Student: What is the target, and where does the binder sit?

Tutor: It is ENI99_09090, a UPF0102 protein from Gammaproteobacteria. The site runs along one helix and takes in neighbouring strands and loops.

Student: The target's sequence is: MPLPADAGARAEETARLFLERQGLRLVERNYRCRLGEIDLIMRDGATLAFVEVRYRRRSGFGSPAESITAAKQRRIIAAAMHFLQWKQGRKPPPCRFDVLAIAGKETQNIDWIKDAFQADF

The starting minibinder, 83 residues long, is: EDEDEDEDEDEEILEEFLPYDNQDWVFLFLRMLEPVVDPEDRKKLRKMARKFRKVRDSDDPDAEKKWRKLFKEFRKFLRKLLR

This is the structural model for those sequences.
């Protein structure tokens, strides 16, 4: 029964649709390189948002509390660096790293954490 | 006379990964990494940033070669960090 693997794909699609409803535009999905990967790359006005999608079957969030490890954050940043470099000859755009935490069987609970890698000061 | 084959593979992978090294990109990457590394690595990143600024502000005719060498050091640091 491969339903758990399908749950991740559903969460990513839910995340994309949610962010589009907020006015962001899809640039790329499932970007992968040798050093990391990014679930969604979205444009928010002039800013490029690199989005990590997190999914939990149980609804009712505690905190977005399953913080992404520093190692995972670094790999997401590495993939972002790679993506940005392929826009040859341009100044880098403003960028940020977001987390979209999705929970529940029907992916109905969404918590959008903008600029998530700026953990506490 | 024999060169280290591992060193050649490392350069190929890192050059494919980050082919462009102008200052807008270099300082962006250093800023992106700073909040996500431990204090020891953050100290190393800040030291690299000072070296990049020194070469950028120099009138050295070899500045471009020194810049590329510093960027190779940065790519090596990044690979170690991502391991």
């Amino acid at each position: 029964m491969p339903l758990p693997a399908d749950a991740g794909a559903r969460a990513e699609e839910t995340a994309r649709l949610f962010l589009e409803r907020q006015g962001l535009r899809l640039v790329e999905r499932n970007y992968r390189c040798r050093l990391g990967e990014i679930d969604l790359i979205m444009r928010d006005g002039a800013t490029l948002a690199f989005v990590e999608v997190r999914y939990r079957r149980r609804s009712g969030f505690g905190s977005p509390a399953e913080s992404i490890t520093a190692a995972k954050q670094r790999r997401i940043i590495a993939a972002a660096m790679h993506f940005l470099q392929w826009k040859q000859g341009r100044k880098p755009p403003p960028c940020r790293f977001d987390v979209l935490a999705i929970a529940g069987k029907e992916t109905q609970n969404i918590d959008w954490i903008k600029d998530a890698f700026q953990a506490d000061f | 006379e024999d060169e280290d084959e591992d060193e050649d593979e490392d350069e190929e992978i890192l050059e494919e990964f980050l082919p462009y090294d102008n200052q807008d990109w270099v300082f962006l990457f250093l800023r992106m990494l700073e909040p996500v590394v431990d204090p020891e690595d953050r100290k190393k990143l800040r030291k690299m940033a000072r070296k990049f600024r020194k070469v950028r502000d120099s009138d050295d005719p070899d500045a471009e070669k020194k810049w590329r060498k510093l960027f190779k050091e940065f790519r090596k640091f990044l690979r170690k960090l991502l391991r």

How do they meet?

Tutor: The binder's second helix lays Trp25, Phe29, Met32 and Leu33 across a patch including the target's Ile77, Met81 and Leu84. The binder's Phe17 and Leu82 both touch target Leu35 and Ala78. All structures and binding changes here are computed, reflecting how a prediction rates each variant's interface, and none is measured.

Student: What happens when the binder takes valine 37 to isoleucine and leucine 82 to isoleucine?

Tutor: The pair is predicted to weaken binding greatly. Val37, in a loop, only grazes target Arg74, while Leu82, in the fourth helix, nestles among the target's Leu35, Arg74, Arg75 and Ala78. The variant has no reliable placement. Isoleucine branches nearer the backbone and may fit poorly, but either swap could be responsible.

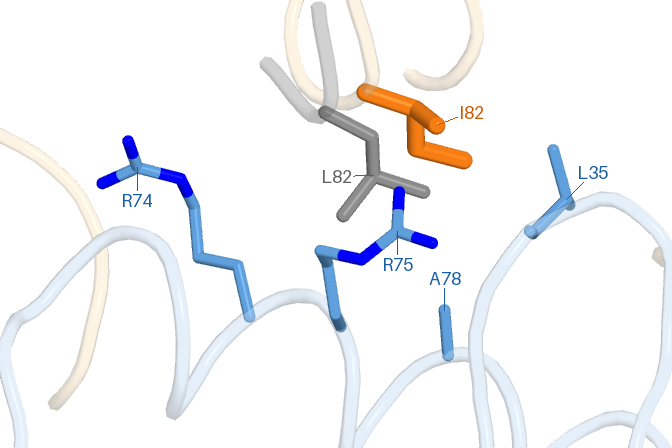
Leucine 82 to isoleucine, old side chain gray and new orange, with target Leu35, Arg74, Arg75 and Ala78 in blue. Dashes in these pictures mark polar contacts in a single prediction; the text follows the consensus of the predictions, so the two can differ.

Student: What about proline 19 to arginine?

Tutor: That brings a large predicted loss. Pro19 rests against target Gln85, and with arginine no dependable complex emerges. Proline's rigid ring may hold this binder loop in shape.

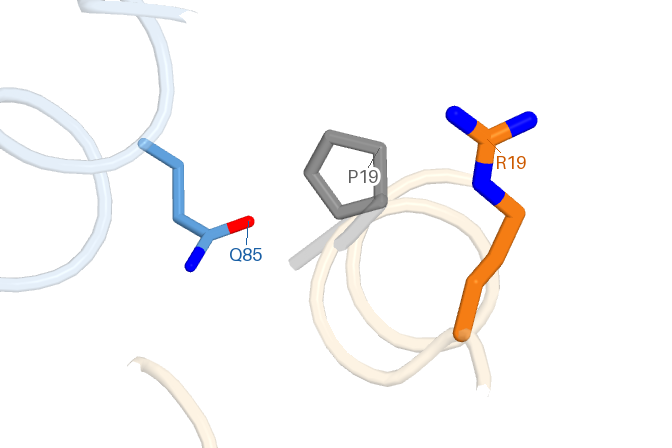
Proline 19 to arginine, overlaid on the earlier pose beside target Gln85.

Student: And valine 36 to tyrosine?

Tutor: Predicted affinity decreases sharply. Tyrosine keeps this loop's contacts with target Gln73, Ile77 and Phe117, adding a hydrogen bond to Phe117's backbone. However, valine's packing and backbone hydrogen bond with target Arg74 disappear, which may outweigh the addition.

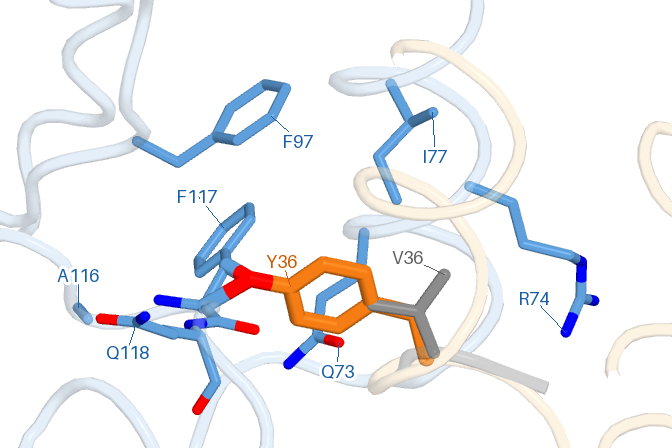
Valine 36 to tyrosine, among target Gln73, Arg74, Ile77 and Phe117.

Student: How about glutamate 16 to glutamine with tryptophan 25 to tyrosine?

Tutor: Predicted binding is about unchanged, so neither is kept. Position 16, in the first helix, makes little contact either way. Tyr25 retains target Leu84, Gln85 and Pro92, adding Met81 and a hydrogen bond to Leu84's backbone. Meanwhile the binder's Leu18 and Tyr20 lose contacts, perhaps cancelling any benefit.

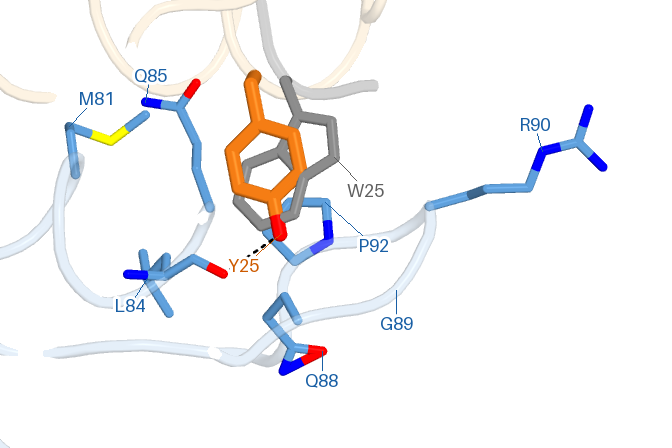
Tryptophan 25 to tyrosine, with target Met81, Leu84, Gln85 and Pro92.

Student: What comes of phenylalanine 29 to tyrosine and methionine 32 to histidine?

Tutor: They score far below the starting design. Phe29 lies against target Met81 and Gln85, and Met32 against target Ile77 and Phe97. The variant cannot be placed with confidence, possibly because both swaps bring polar groups onto a mostly greasy surface.

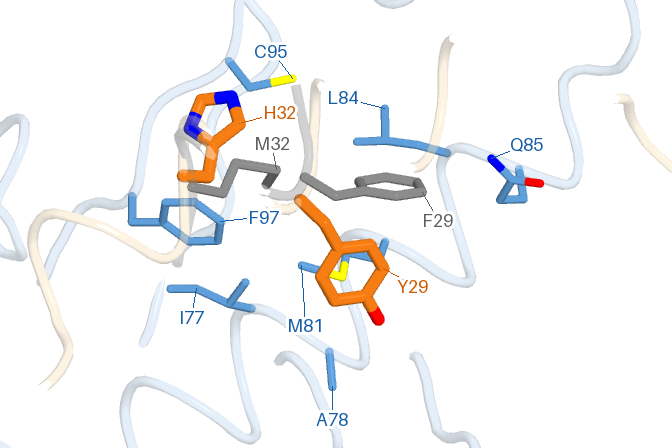
Phenylalanine 29 to tyrosine and methionine 32 to histidine, overlaid on the earlier pose near target Ile77, Met81, Gln85 and Phe97.

Student: And leucine 28 to alanine?

Tutor: The predicted loss is large. Either side chain touches target Pro92 from the second helix, but with alanine the binder's Tyr20 and Trp25 lose their hold on target Gln85. Leucine's bulk may brace those neighbours.

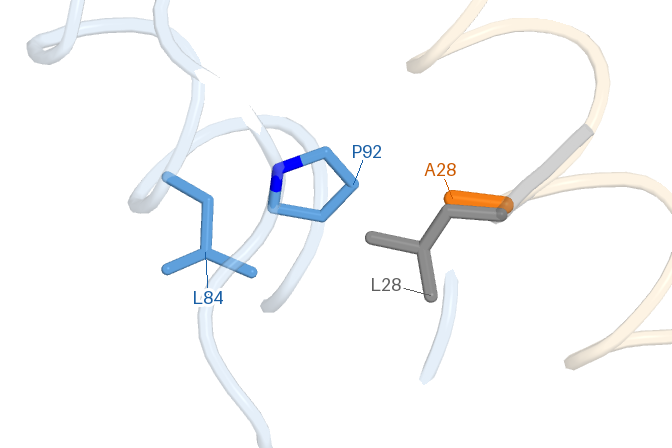
Leucine 28 to alanine, beside target Leu84 and Pro92.

Student: What do leucine 33 to histidine and leucine 82 to methionine do?

Tutor: Together they are predicted to weaken binding severely. Leu33 covers target Ile77 and Met81, and Leu82 fills the niche by target Leu35 and Ala78. No trustworthy pose remains. Histidine's polarity or methionine's different shape could be the cause.

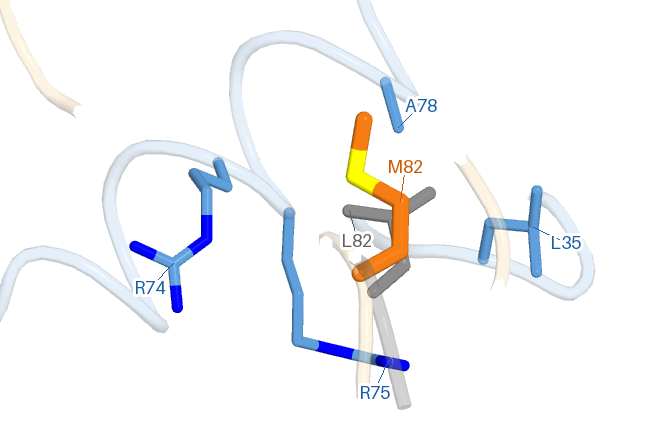
Leucine 82 to methionine, overlaid on the earlier pose among target Leu35, Arg74, Arg75 and Ala78.

Student: What about phenylalanine 29 to tyrosine alone?

Tutor: It scores below the starting design, though less drastically than when paired. The ring still meets target Met81, but a hydrogen bond replaces the packing against Gln85. That bond may not repay the cost of taking a hydroxyl out of water.

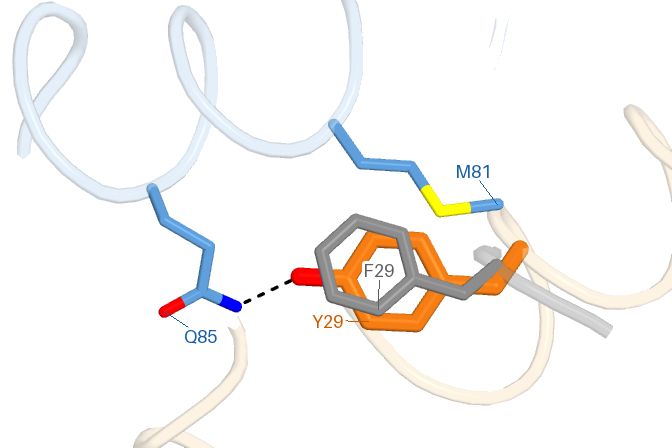
Phenylalanine 29 to tyrosine, with target Met81 and Gln85.

Student: And glutamate 16 to aspartate with aspartate 24 to lysine?

Tutor: Predicted affinity decreases. Asp16 still skims target Trp86 but no longer Arg34, and position 24, in the second helix, keeps touching target Pro92. The new positive charge near target Lys91 might be unwelcome, though the contacts don't settle it.

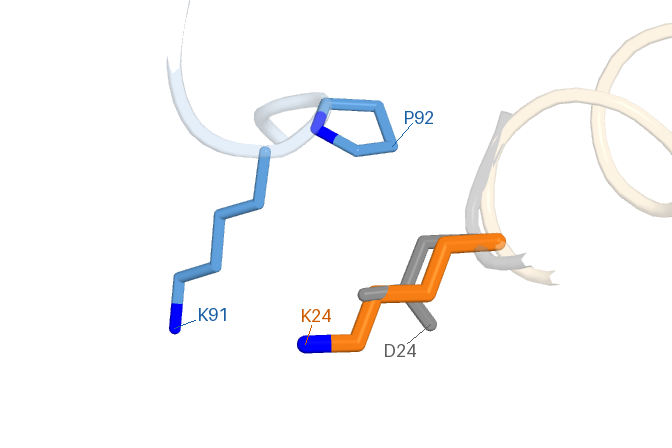
Aspartate 24 to lysine, beside target Lys91 and Pro92.

Student: How does leucine 78 to glutamate fare?

Tutor: It gives a large predicted loss. This fourth-helix leucine hardly reaches target Met81, yet the variant has no reliable pose. Leucine may support the binder's own core, where a charge would be costly.

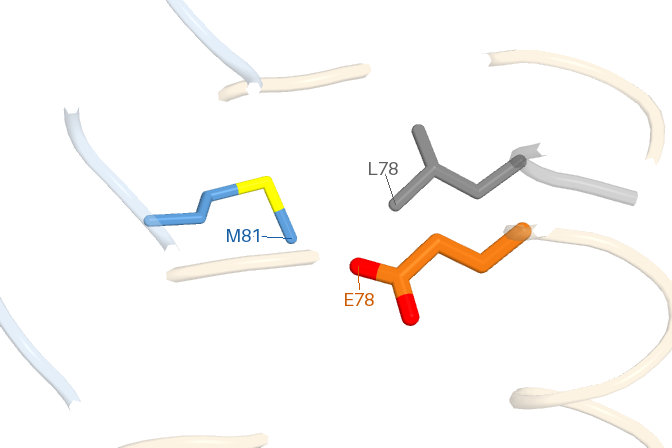
Leucine 78 to glutamate, near target Met81.

Student: What about glutamate 9 to leucine and isoleucine 13 to glutamate?

Tutor: This step is predicted to strengthen binding, and both swaps enter the best design so far. Loop position 9, previously without lasting contact, now packs against target Arg34 and Leu35. In the first helix, Glu13 turns a faint touch on that arginine into a salt bridge. Both look chemically suitable, but their contributions can't be separated.

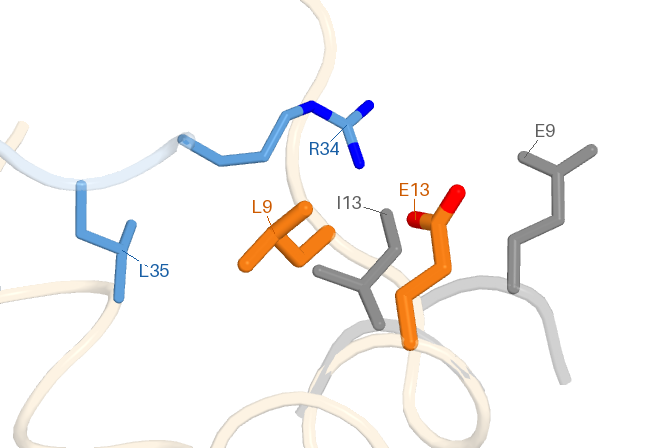
Glutamate 9 to leucine and isoleucine 13 to glutamate by target Arg34 and Leu35, with the old binder overlaid on the new pose.

Student: From there, what do glutamate 16 to glutamine and phenylalanine 17 to isoleucine do?

Tutor: They score far below the best design so far. Gln16 gains a hydrogen bond to target His82, and its helix neighbour Ile17 trades target Cys33 for Met81. The binder's Leu9, Leu18 and Tyr20 all lose contacts, suggesting that the aromatic ring helps seat this region.

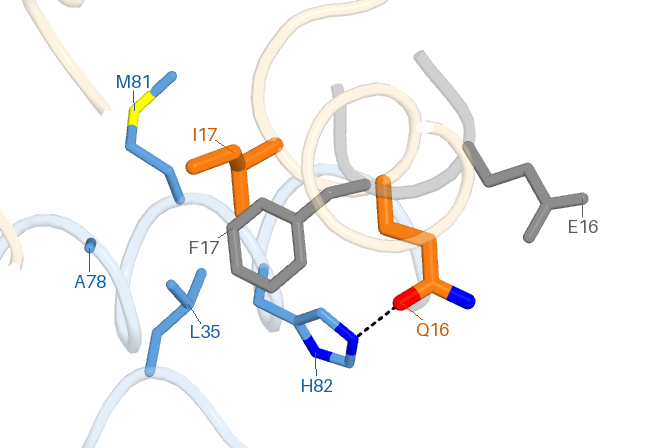
Glutamate 16 to glutamine and phenylalanine 17 to isoleucine by target Leu35, Met81 and His82, with the old binder overlaid on the new pose.

Student: And aspartate 10 to valine?

Tutor: Predicted affinity decreases steeply. Asp10, in a loop, has no stable target contact, and valine merely brushes target Arg34. Binder Glu13 and Phe17 gain contacts while Leu9, Leu18 and Tyr20 lose some, so the effect may be indirect.

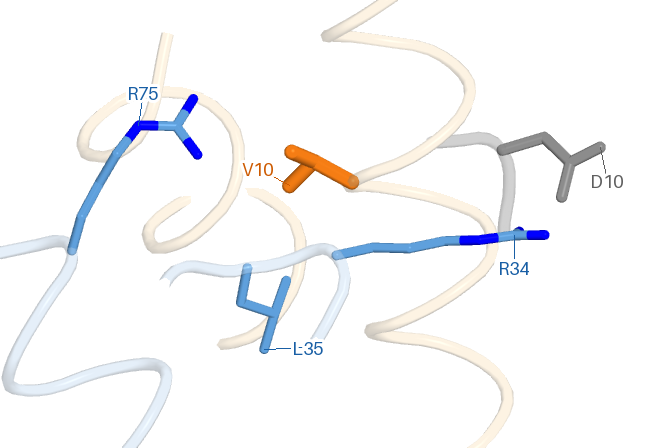
Aspartate 10 to valine by target Arg34, Leu35 and Arg75, with the old binder overlaid on the new pose.

Student: What follows from glutamate 13 to lysine with leucine 18 to isoleucine?

Tutor: A large predicted loss. Lys13 gives up the salt bridge to target Arg34, as expected for like charges, and loop residue Ile18 loses leucine's packing against target Met81 and Gln85. Either could account for it.

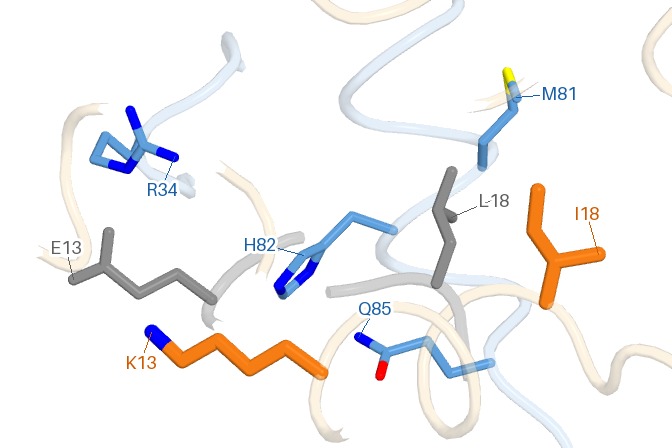
Glutamate 13 to lysine and leucine 18 to isoleucine, with target Arg34, Met81, His82 and Gln85.

Student: How about glutamate 16 to glutamine alone?

Tutor: Predicted affinity increases, and the swap is kept. A glancing contact with target Trp86 becomes a backbone hydrogen bond. Removing a charge from this acidic stretch may let it settle closer. The two earlier steps containing this swap show neither that bond nor a gain, so its value seems to depend on the surrounding sequence.

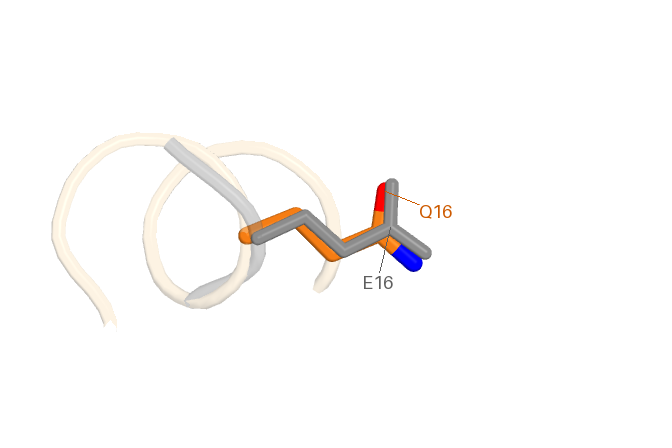
Glutamate 16 to glutamine, with no target residue near enough to draw.

Student: With that in place, what about phenylalanine 17 to methionine and leucine 81 to phenylalanine?

Tutor: They are predicted to weaken binding substantially. Met17 picks up target Met81 but loses Cys33, Ala78 and the backbone hydrogen bond to Trp86. In the binder's fourth helix, Phe81 keeps a backbone hydrogen bond to target Arg74 and adds packing there. The binder also shifts, so the missing ring at 17 is only one possible cause.

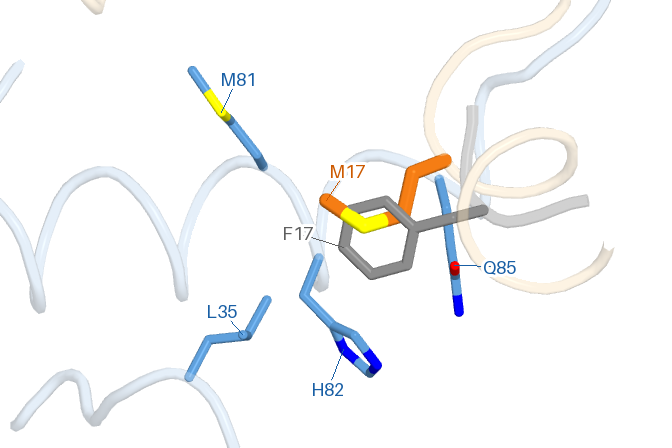
Phenylalanine 17 to methionine by target Leu35, Met81, His82 and Gln85, with the old binder overlaid on the new pose.

Student: And glutamate 7 to methionine with phenylalanine 74 to tryptophan?

Tutor: That pair scores far below the best design so far. Loop position 7 grazes target Arg34 either way, while position 74 loses a faint touch on target Met81. The pose moves, and binder Leu18 loses its packing. Bulkier tryptophan might disturb the fourth helix, but the direct contacts explain little.

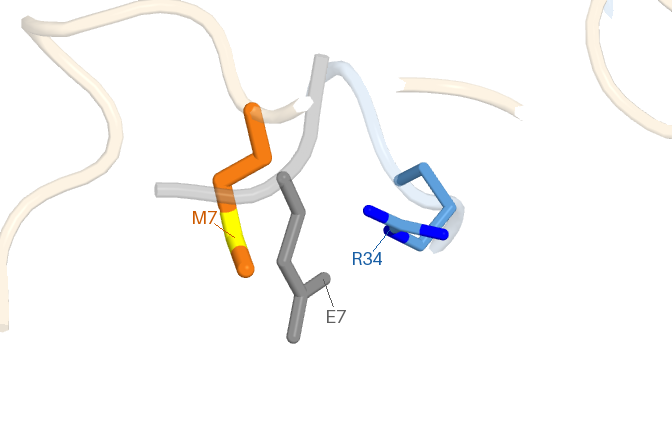
Glutamate 7 to methionine, near target Arg34.

Student: What happens with methionine 32 to serine and leucine 82 to alanine?

Tutor: Predicted affinity falls a long way. Met32 sits against target Ile77, Cys95 and Phe97, and Leu82 against target Leu35, Arg74, Arg75 and Ala78. Shortening both leaves no credible pose, probably because too much hydrophobic packing goes.

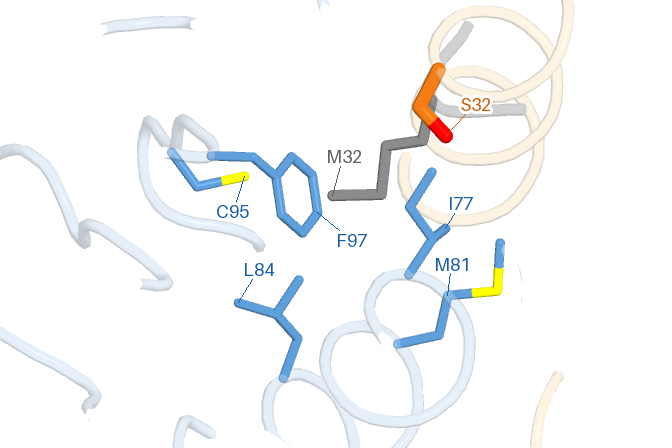
Methionine 32 to serine, overlaid on the earlier pose among target Ile77, Cys95 and Phe97.

Student: And proline 35 to alanine?

Tutor: It produces a large predicted loss. Both residues only skirt target Phe117 and Ala119, so local contacts don't explain it. The binder's distant Leu18 and Pro19 lose packing, hinting that this loop's stiffness helps position the whole interface.

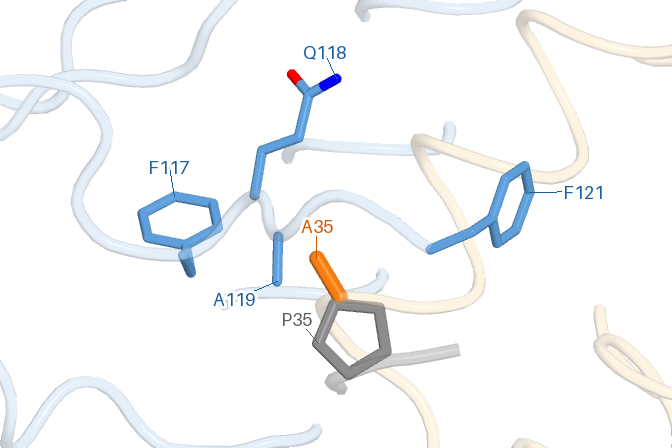
Proline 35 to alanine, with target Phe117, Gln118, Ala119 and Phe121.

Student: Which design is best overall?

Tutor: The one carrying glutamate 9 to leucine, isoleucine 13 to glutamate and glutamate 16 to glutamine. It scores far above the start, with a confidently predicted interface. Its sequence is: EDEDEDEDLDEEELEQFLPYDNQDWVFLFLRMLEPVVDPEDRKKLRKMARKFRKVRDSDDPDAEKKWRKLFKEFRKFLRKLLR

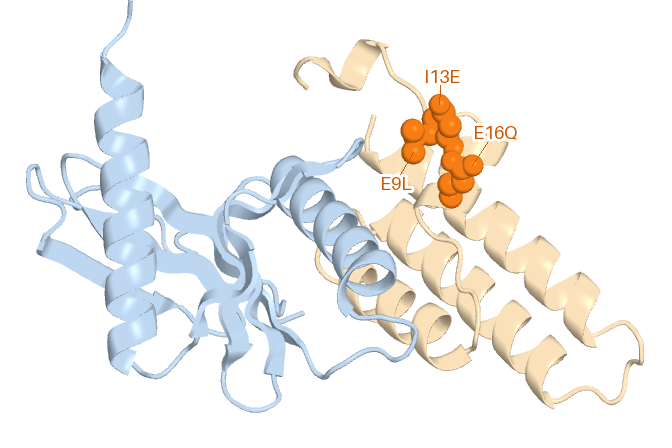
The final complex, target pale blue and binder pale orange, with side chains that differ from the start as orange spheres.

Student: So what does this target want from a binder?

Tutor: The predictions favor a hydrophobic centre: binder Phe29, Met32 and Leu33 over target Ile77, Met81 and Phe97, with an aromatic at 25 and leucine at 28 by target Pro92. They also favor binder Phe17 and Leu82 around target Leu35 and Ala78, and compact Val36 beside target Arg74.

The predicted gains come at the rim, from leucine at 9 together with an acid at 13 facing target Arg34, then neutral glutamine at 16 near target Trp86.

They disfavor polar groups in the centre, smaller hydrophobic anchors, and replacing the binder's Pro19 or Pro35, though evidence from paired swaps is less certain. Sparse contact doesn't make a position free to change, as the predicted losses at binder Asp10 and Leu78 show.